Designing a minibinder for a Eubacteriales ABC transporter ATP-binding protein

The target was an ABC transporter ATP-binding protein from Eubacteriales.

Target sequence: MGRARHIGLFSVPSGKDKKIADEAIDEVGISSIRDKLCNHLSGGQLQLVFIARALASEPKVLVLDEPESHLDFRNQFMILNLIRRLVKERCLACIINTHYPEHALRLSDTTLLLGKKSYLFGRTREIITEKRIEEYFGISAKILPVPYKGEEIKAFVVLDTCVP

Starting minibinder: PSEALRDRFVSILSSATDLSEQEVEELADEILDGVADILRERGVDPDVAADVLDLFVEEVEEMLRALEAGEPPGVRFIHLVR

Predicted complex (target, then binder):
């Protein structure tokens, strides 16, 4: 399973498993590699295959452990965009463990900031602040609004390290 | 995880799935042990880990309730700080 963990909570339709798996493969955009041997796949392609297999069980809740780890920059955002799309299209709940607070700002509604001896839990926009990033991550950062395609996204800019 | 938390999670999964009693118990153990292993791997204190496991079960219950009601279940984000 590598660095990604996929925990599906749900029921496996018997005769529908192949069709659902094919639909999941098509959804993640890896149809051209469906017939390849696994040792011919990149790390990003392997992550997409693992996600497609987890989706074949038609889960209600999907738990992902660092799904974007060890991927190049482009594949990280492909994974994030896929998760965002699947949550909306499949009425799927998703719990994601990650070390990237900027990914939480883009994806999540609710965030648990977890340290070794403390935690904070609440709405993502209320929890992930510049002050808490310093406290929990030991970095100085700015969270800035950026207009993009008629929307405003939050850009996360690392400035320096600091003592938490 | 405590036996009380495990029993609560089994109850939640039983009401939300059509799995057999044994299948639900195995799923509950797999999920809770998996989350506990992640917390231990990251060096989280046992008291904090217990709180986080309680929150995890509570949030799964809320997500399942929202799905049953036809409401958006949302995305939950767990971020481990070193």
């Amino acid at each position: 399973m590598g660095r990604a963990r996929h925990i599906g909570l749900f029921s496996v339709p018997s005769g529908k498993d192949k069709k659902i798996a094919d639909e999941a493969i098509d959804e993640v955009g890896i149809s051209s590699i469906r017939d390849k041997l696994c040792n011919h796949l990149s790390g990003g392609q392997l992550q997409l295959v693992f996600i497609a297999r987890a989706l074949a069980s038609e889960p209600k809740v999907l738990v992902l452990d660092e799904p974007e780890s060890h991927l190049d920059f482009r594949n990280q955002f492909m994974i994030l965009n896929l998760i965002r799309r699947l949550v909306k299209e499949r009425c799927l709940a998703c719990i994601i463990n990650t070390h990237y607070p900027e990914h939480a700002l883009r994806l999540s509604d609710t965030t648990l900031l977890l340290g070794k001896k403390s935690y904070l839990f609440g709405r993502t926009r209320e929890i992930i602040t510049e002050k808490r990033i310093e406290e929990y991550f030991g970095i100085s950062a700015k969270i800035l609004p950026v207009p993009y395609k008629g929307e405003e996204i939050k850009a996360f800019v690392v400035l320096d390290t600091c003592v938490p | 995880p405590s036996e009380a938390l495990r029993d609560r999670f089994v109850s939640i999964l039983s009401s939300a799935t059509d799995l057999s009693e044994q299948e639900v118990e195995e799923l509950a153990d797999e999920i809770l042990d998996g989350v506990a292993d992640i917390l231990r791997e990251r060096g989280v204190d046992p008291d904090v880990a217990a709180d986080v496991l309680d929150l995890f079960v509570e949030e799964v219950e809320e997500m399942l309730r929202a799905l049953e009601a036809g409401e958006p279940p949302g995305v939950r984000f767990i971020h481990l700080v070193r």

Nothing was measured at the bench: every structure was predicted, and every outcome was judged from the modelled interface.

1. The first design made four substitutions in the binder: D51N, M63F, L64S and P73A. Originally, D51 lay against target Y119, M63 against target A93, C94 and I95, L64 against target K60 and V61, and P73 against target A93. Together they were predicted to diminish binding sharply, so the starting sequence remained the current lead. The variant could not be placed reliably on the target, leaving no contacts to explain the loss.

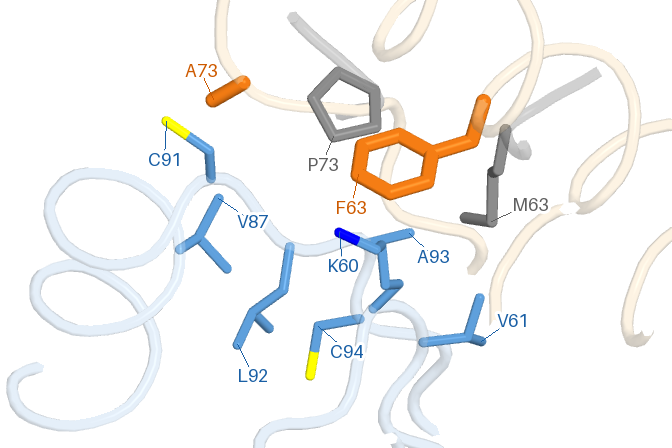
M63F and P73A, with old side chains in gray, new ones in orange, and target residues including A93 and C94 in blue. The close-ups each come from a single predicted structure, whose polar contacts are dashed; the text goes by what most predictions agree on, which may be fewer bonds.

2. Next came L55H and L80S. L55, on the binder's third helix, touched target Y119 and F121, while L80, on its strand, touched target N97 and L114. The pair was predicted to diminish binding and was dropped. H55 hydrogen-bonded to target Y119 but lost F121, and S80 gained a backbone bond to target T98 but lost N97. The new bonds may not have repaid the lost nonpolar packing.

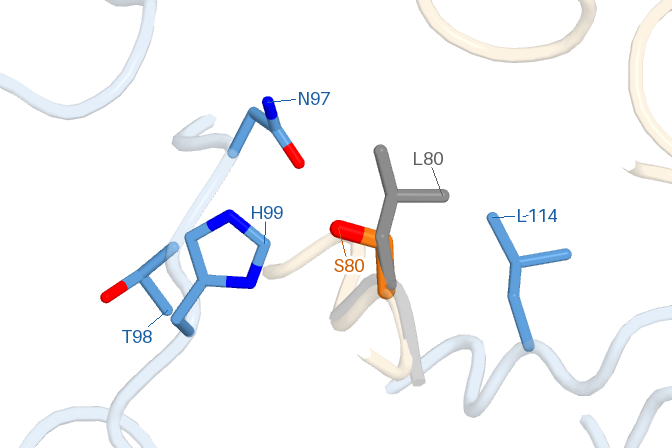
L80S beside target N97, T98, H99 and L114.

3. This design combined V44R, D45H, E59H and R76Y. V44 had rested on target L114 and E59 on target F121. D45 made a backbone hydrogen bond to target K116, and R76 did likewise with target C94 and I96. Predicted binding was greatly diminished, and the current lead stood. With no trustworthy model of the complex, the cause stayed open.

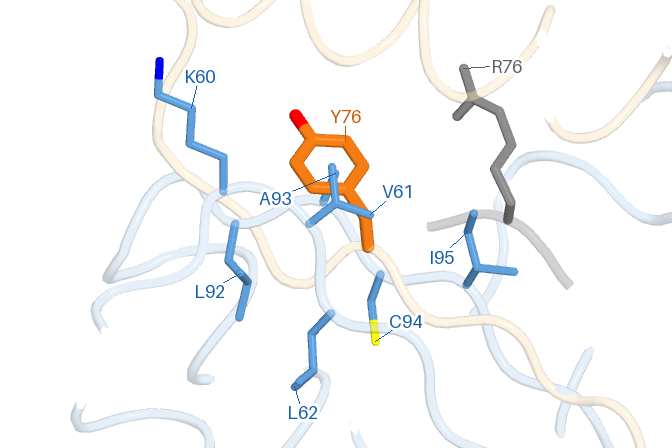
R76Y, laid onto the earlier design's pose, near target A93, C94 and I95.

4. I38M, F56V, L67A and L80F exchanged one set of nonpolar side chains for another. I38 had grazed target D65 and N97, F56 covered target V63 and I95, L67 met target K60 and C91, and L80 met target N97 and L114. The set was predicted to diminish binding and was discarded. Its placement was uncertain, though the result suggested that shape mattered as well as hydrophobicity.

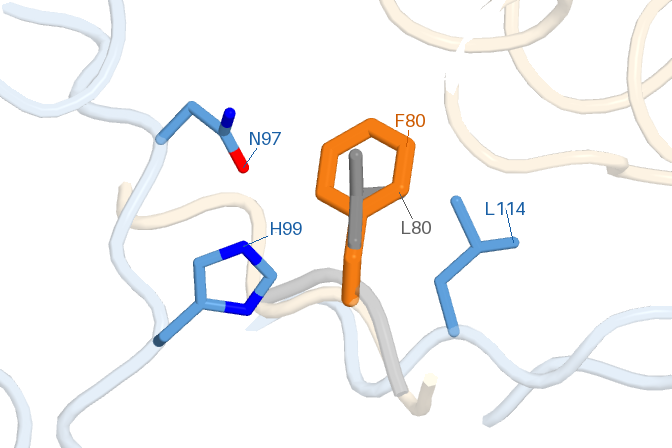
L80F with target N97, H99 and L114.

5. On the second helix, G34V and L39W enlarged two residues. G34 had no consistent partner, and L39 only brushed target L114. Predicted binding was essentially unchanged, so neither was kept. V34 now reached target I7 and W39 leaned on target L114, but binder V75 and L80 gave up contacts, perhaps cancelling any gain.

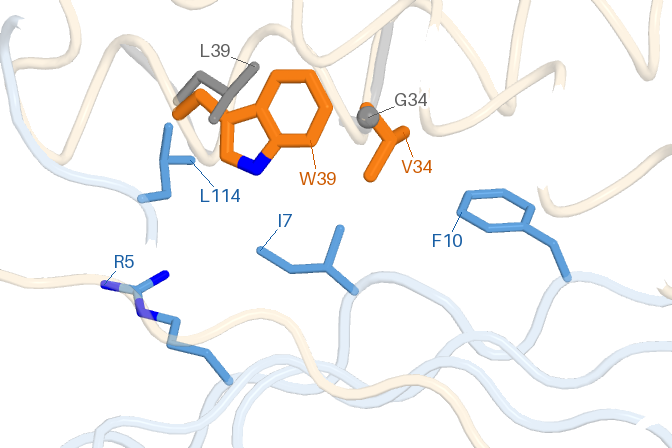
G34V and L39W with target R5, I7, F10 and L114.

6. D37T changed a residue with no lasting target contact, and V48P changed one that sat against target K117 and S118. The prediction was for diminished binding, and both were left behind. No dependable pose emerged. Proline lacks a backbone NH and may have disturbed the third helix, but it was not tested alone.

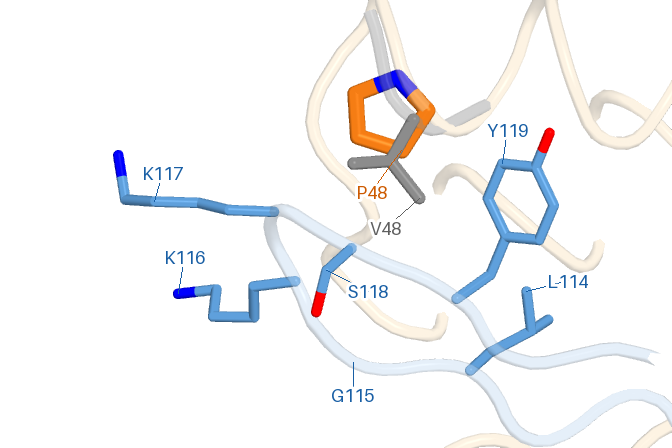
V48P beside target residues L114 through Y119.

7. F77I and H79Y both fell in the binder's strand. F77 had nestled among target I96, T98, H103, A104 and S108, and H79 among target T98, H99, Y100, L113 and F137. Predicted binding held about level, and the current lead stayed. I77 now touched target I95, while Y79 took up target I95, N97 and L112. Their backbone partners changed too, suggesting that the strand had slipped into another, comparable alignment.

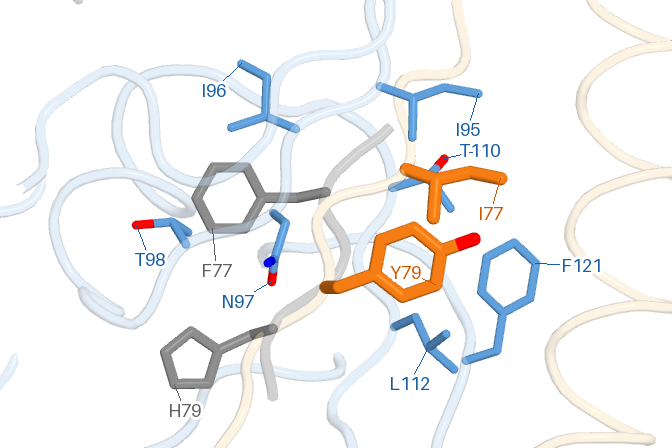
F77I and H79Y with target I95, I96, N97, T98 and L112.

8. H79L was paired with R82N. Besides its packing, H79 had hydrogen-bonded to the backbone of target T98, whereas R82 only skimmed target H99 and K116. This design was predicted to boost binding and became the current lead. L79 kept the backbone bonds to target L112 and L114 and reached target P101 and I128, while binder G74 gained a backbone bond to target C94. N82 stayed peripheral. Leucine plausibly suited this largely nonpolar pocket, although the two substitutions were never separated.

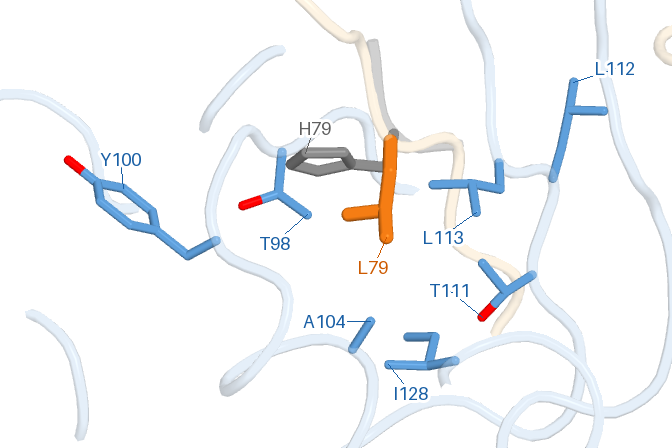
H79L among target T98, Y100, L113 and I128.

9. E30Q and L64Q introduced two glutamines. E30 had no regular partner on the target, while L64 lay on target K60 and V61. They were predicted to diminish binding and were not retained. Neither glutamine held a stable contact, so losing the leucine's packing seemed the likelier cause.

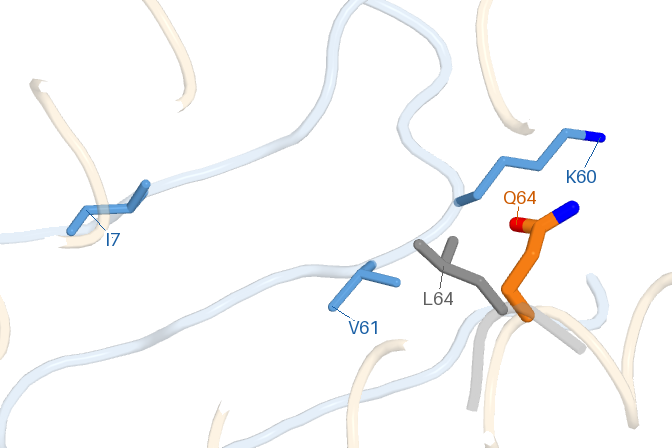
L64Q near target I7, K60 and V61.

10. In V52L and L80T, the outgoing valine touched target L112, and the outgoing leucine touched target N97, H99 and L114. Diminished binding was predicted, leaving the current lead in place. L52 spread onto target L114 and Y119, and T80 hydrogen-bonded to target N97 but let go of L114. Binder V48, G74 and V75 also lost contacts, so the local gains may have come at the expense of the wider fit.

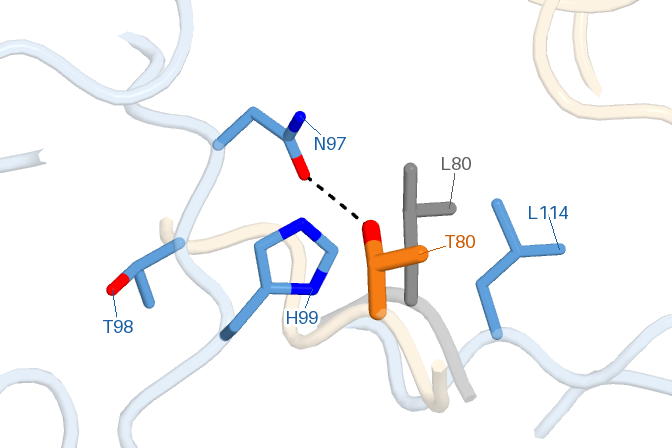
L80T with target N97, T98, H99 and L114.

11. L19F and L55F made two leucines aromatic. L19 had touched target R3, and L55 had spanned target Y119 and F121. This pair was predicted to diminish binding and was set aside. F19 moved to target P13, and F55 kept only target Y119. As with histidine earlier, a ring at binder position 55 may have fitted poorly against the two target aromatics, though neither ring was tried alone.

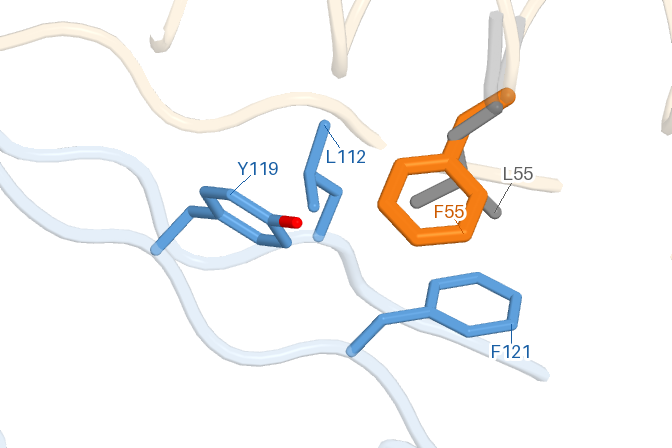
L55F beside target L112, Y119 and F121.

12. Then came L67V and P73E, at residues that in the current lead touched target K60 and C91, respectively. The prediction showed no appreciable change in binding, and the design was not adopted. V67 held target K60 and added L92, E73 made only glancing contact with target D109, and binder G74 lost its backbone bond. Small gains and losses apparently balanced.

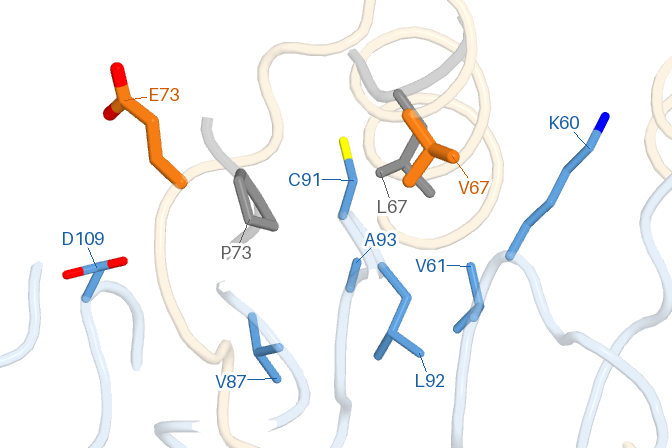
L67V and P73E with target K60, C91, L92 and D109.

13. E30R, V48S, L64M and N82Q arrived together. V48 had rested on target K117 and S118, and L64 on target K60 and V61, while E30 and N82 had little or no contact. The combination was predicted to diminish binding severely and was dropped. It gave no reliable pose to interpret, although binder positions 48 and 64 had both figured in earlier losses.

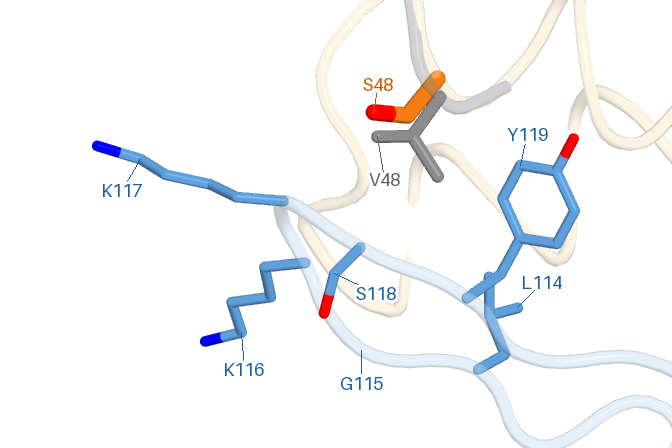
V48S, laid onto the earlier design's pose, near target K117, S118 and Y119.

14. V81S was a single substitution. V81 had made a backbone bond to target L114 and lain against target L114, G115, Y136 and F137. Serine was predicted to boost binding, and this design took over as the current lead. S81 kept the backbone bond and the contact with target Y136, and its hydroxyl bonded to the backbone of target L114. Satisfying a backbone polar group was probably worth more here than the valine's packing.

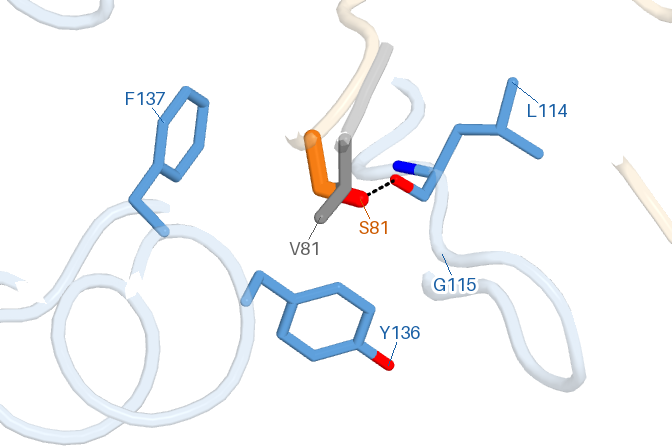
V81S with target L114, G115, Y136 and F137.

15. The following design carried L55I and F77M. L55 now lay on target L112 and Y119, and F77 filled the pocket formed by target I96, T98, H103, A104, L107 and S108. A boost in binding was predicted, so both entered the current lead. I55 added target F121, and binder V48 reached target Y119. M77 was modelled against target I95, L112 and F121 with a different backbone partner, hinting at another strand shift. Either the isoleucine's branched shape or the methionine's flexibility could have helped.

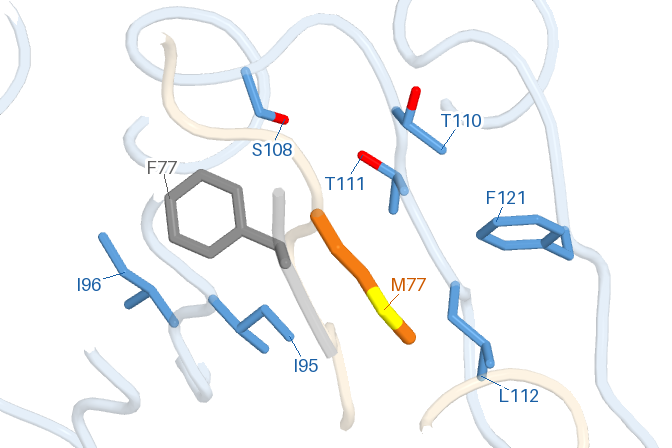
F77M among target I95, I96, L112 and F121.

16. V52F, made alone, replaced a third-helix valine that touched target L112. It was predicted to diminish binding steeply, and the valine stayed. F52 reached target L114 as well as L112, but binder I38 lost target D65 and binder F56 lost target V63. The ring probably wedged the helices away from the target, a reading consistent with the milder loss in the design containing V52L.

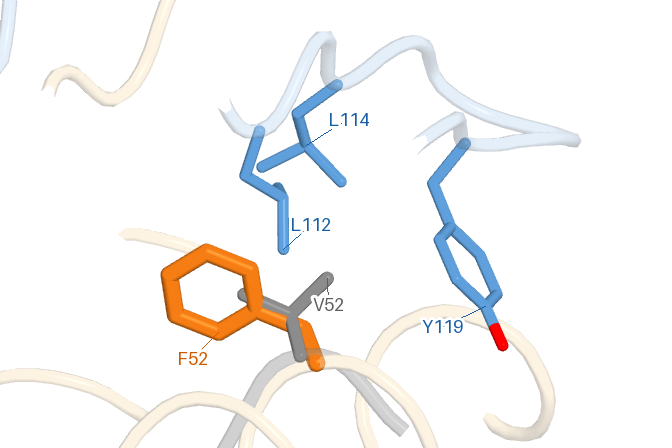
V52F against target L112, L114 and Y119.

17. D45E lengthened an acidic loop residue whose backbone bonded to target K116. Predicted binding scarcely moved, and the aspartate was retained. E45 preserved that bond and also touched target K117. An interaction made through the backbone presumably cared little about one extra methylene.

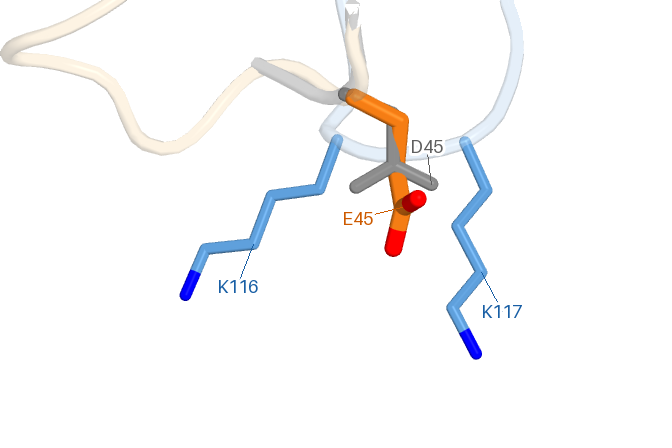
D45E next to target K116 and K117.

18. This design brought together L27H, I31M, I38R and S81Q. L27 had brushed target G8, I31 touched target I7, and I38 lay against target D65. S81, in the current lead's pose, made backbone bonds to target T98 and H99. The set was predicted to boost binding and was kept. H27 met target L9, M31 grazed target V63, and R38 formed salt bridges with target D65 and E66. Q81 paired with the backbone of target L114, and its side chain bonded to the backbone of target Y136. Matching an acidic patch with arginine was a plausible contributor, but no substitution could be credited individually.

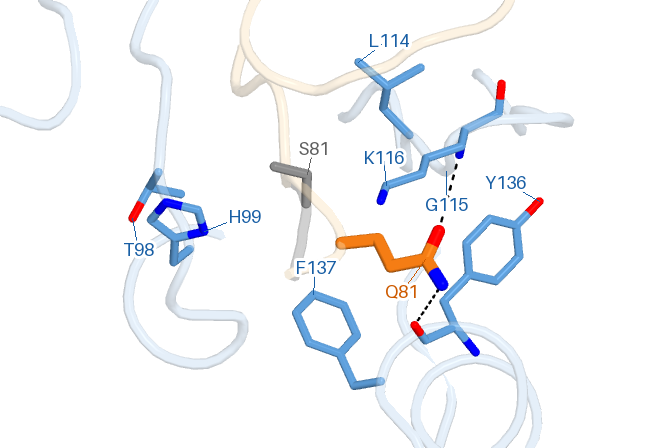
S81Q with target H99, L114, G115 and Y136.

Design 18 was the best overall, and was predicted to boost binding greatly over the start. It carried L27H, I31M, I38R, L55I, F77M, H79L, V81Q and R82N.

Final minibinder: PSEALRDRFVSILSSATDLSEQEVEEHADEMLDGVADRLRERGVDPDVAADVLDIFVEEVEEMLRALEAGEPPGVRMILLQN

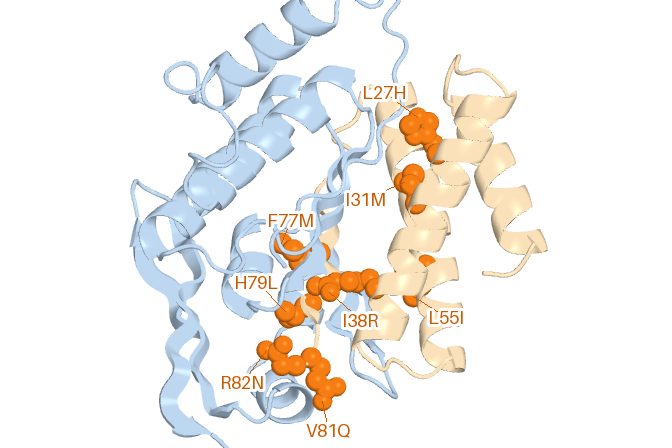
The whole final complex, with the target in pale blue, the binder in pale orange, and side chains that differ from the start as orange spheres.

So what did this target want? The predictions favored a binder strand, residues 75 to 80, hydrogen-bonded along both edges, to target C94 through T98 on one side and D109 through L114 on the other. Nonpolar side chains anchored it. In the confidently modelled final complex, binder M77 occupied the pocket by target A104 and L107, I78 lay on target I95 and L112, and L79 reached target I128 and F137. Leucine was preferred at binder position 80, and position 81 favored a polar side chain able to bond to the target backbone.

Around the strand, the predictions favored binder arginines at 38 and 42 facing the acidic patch of target D65 and E66. Along the third helix they favored compact valines at 48 and 52, an aliphatic residue at 55 against target Y119 and F121, and nonpolar packing from F56, M63 and L64. The clearest thing to avoid was bulk at binder position 52. Designs that replaced binder V48, L64 or L80, or put a ring at 55, also lost predicted binding, though always in company with other substitutions.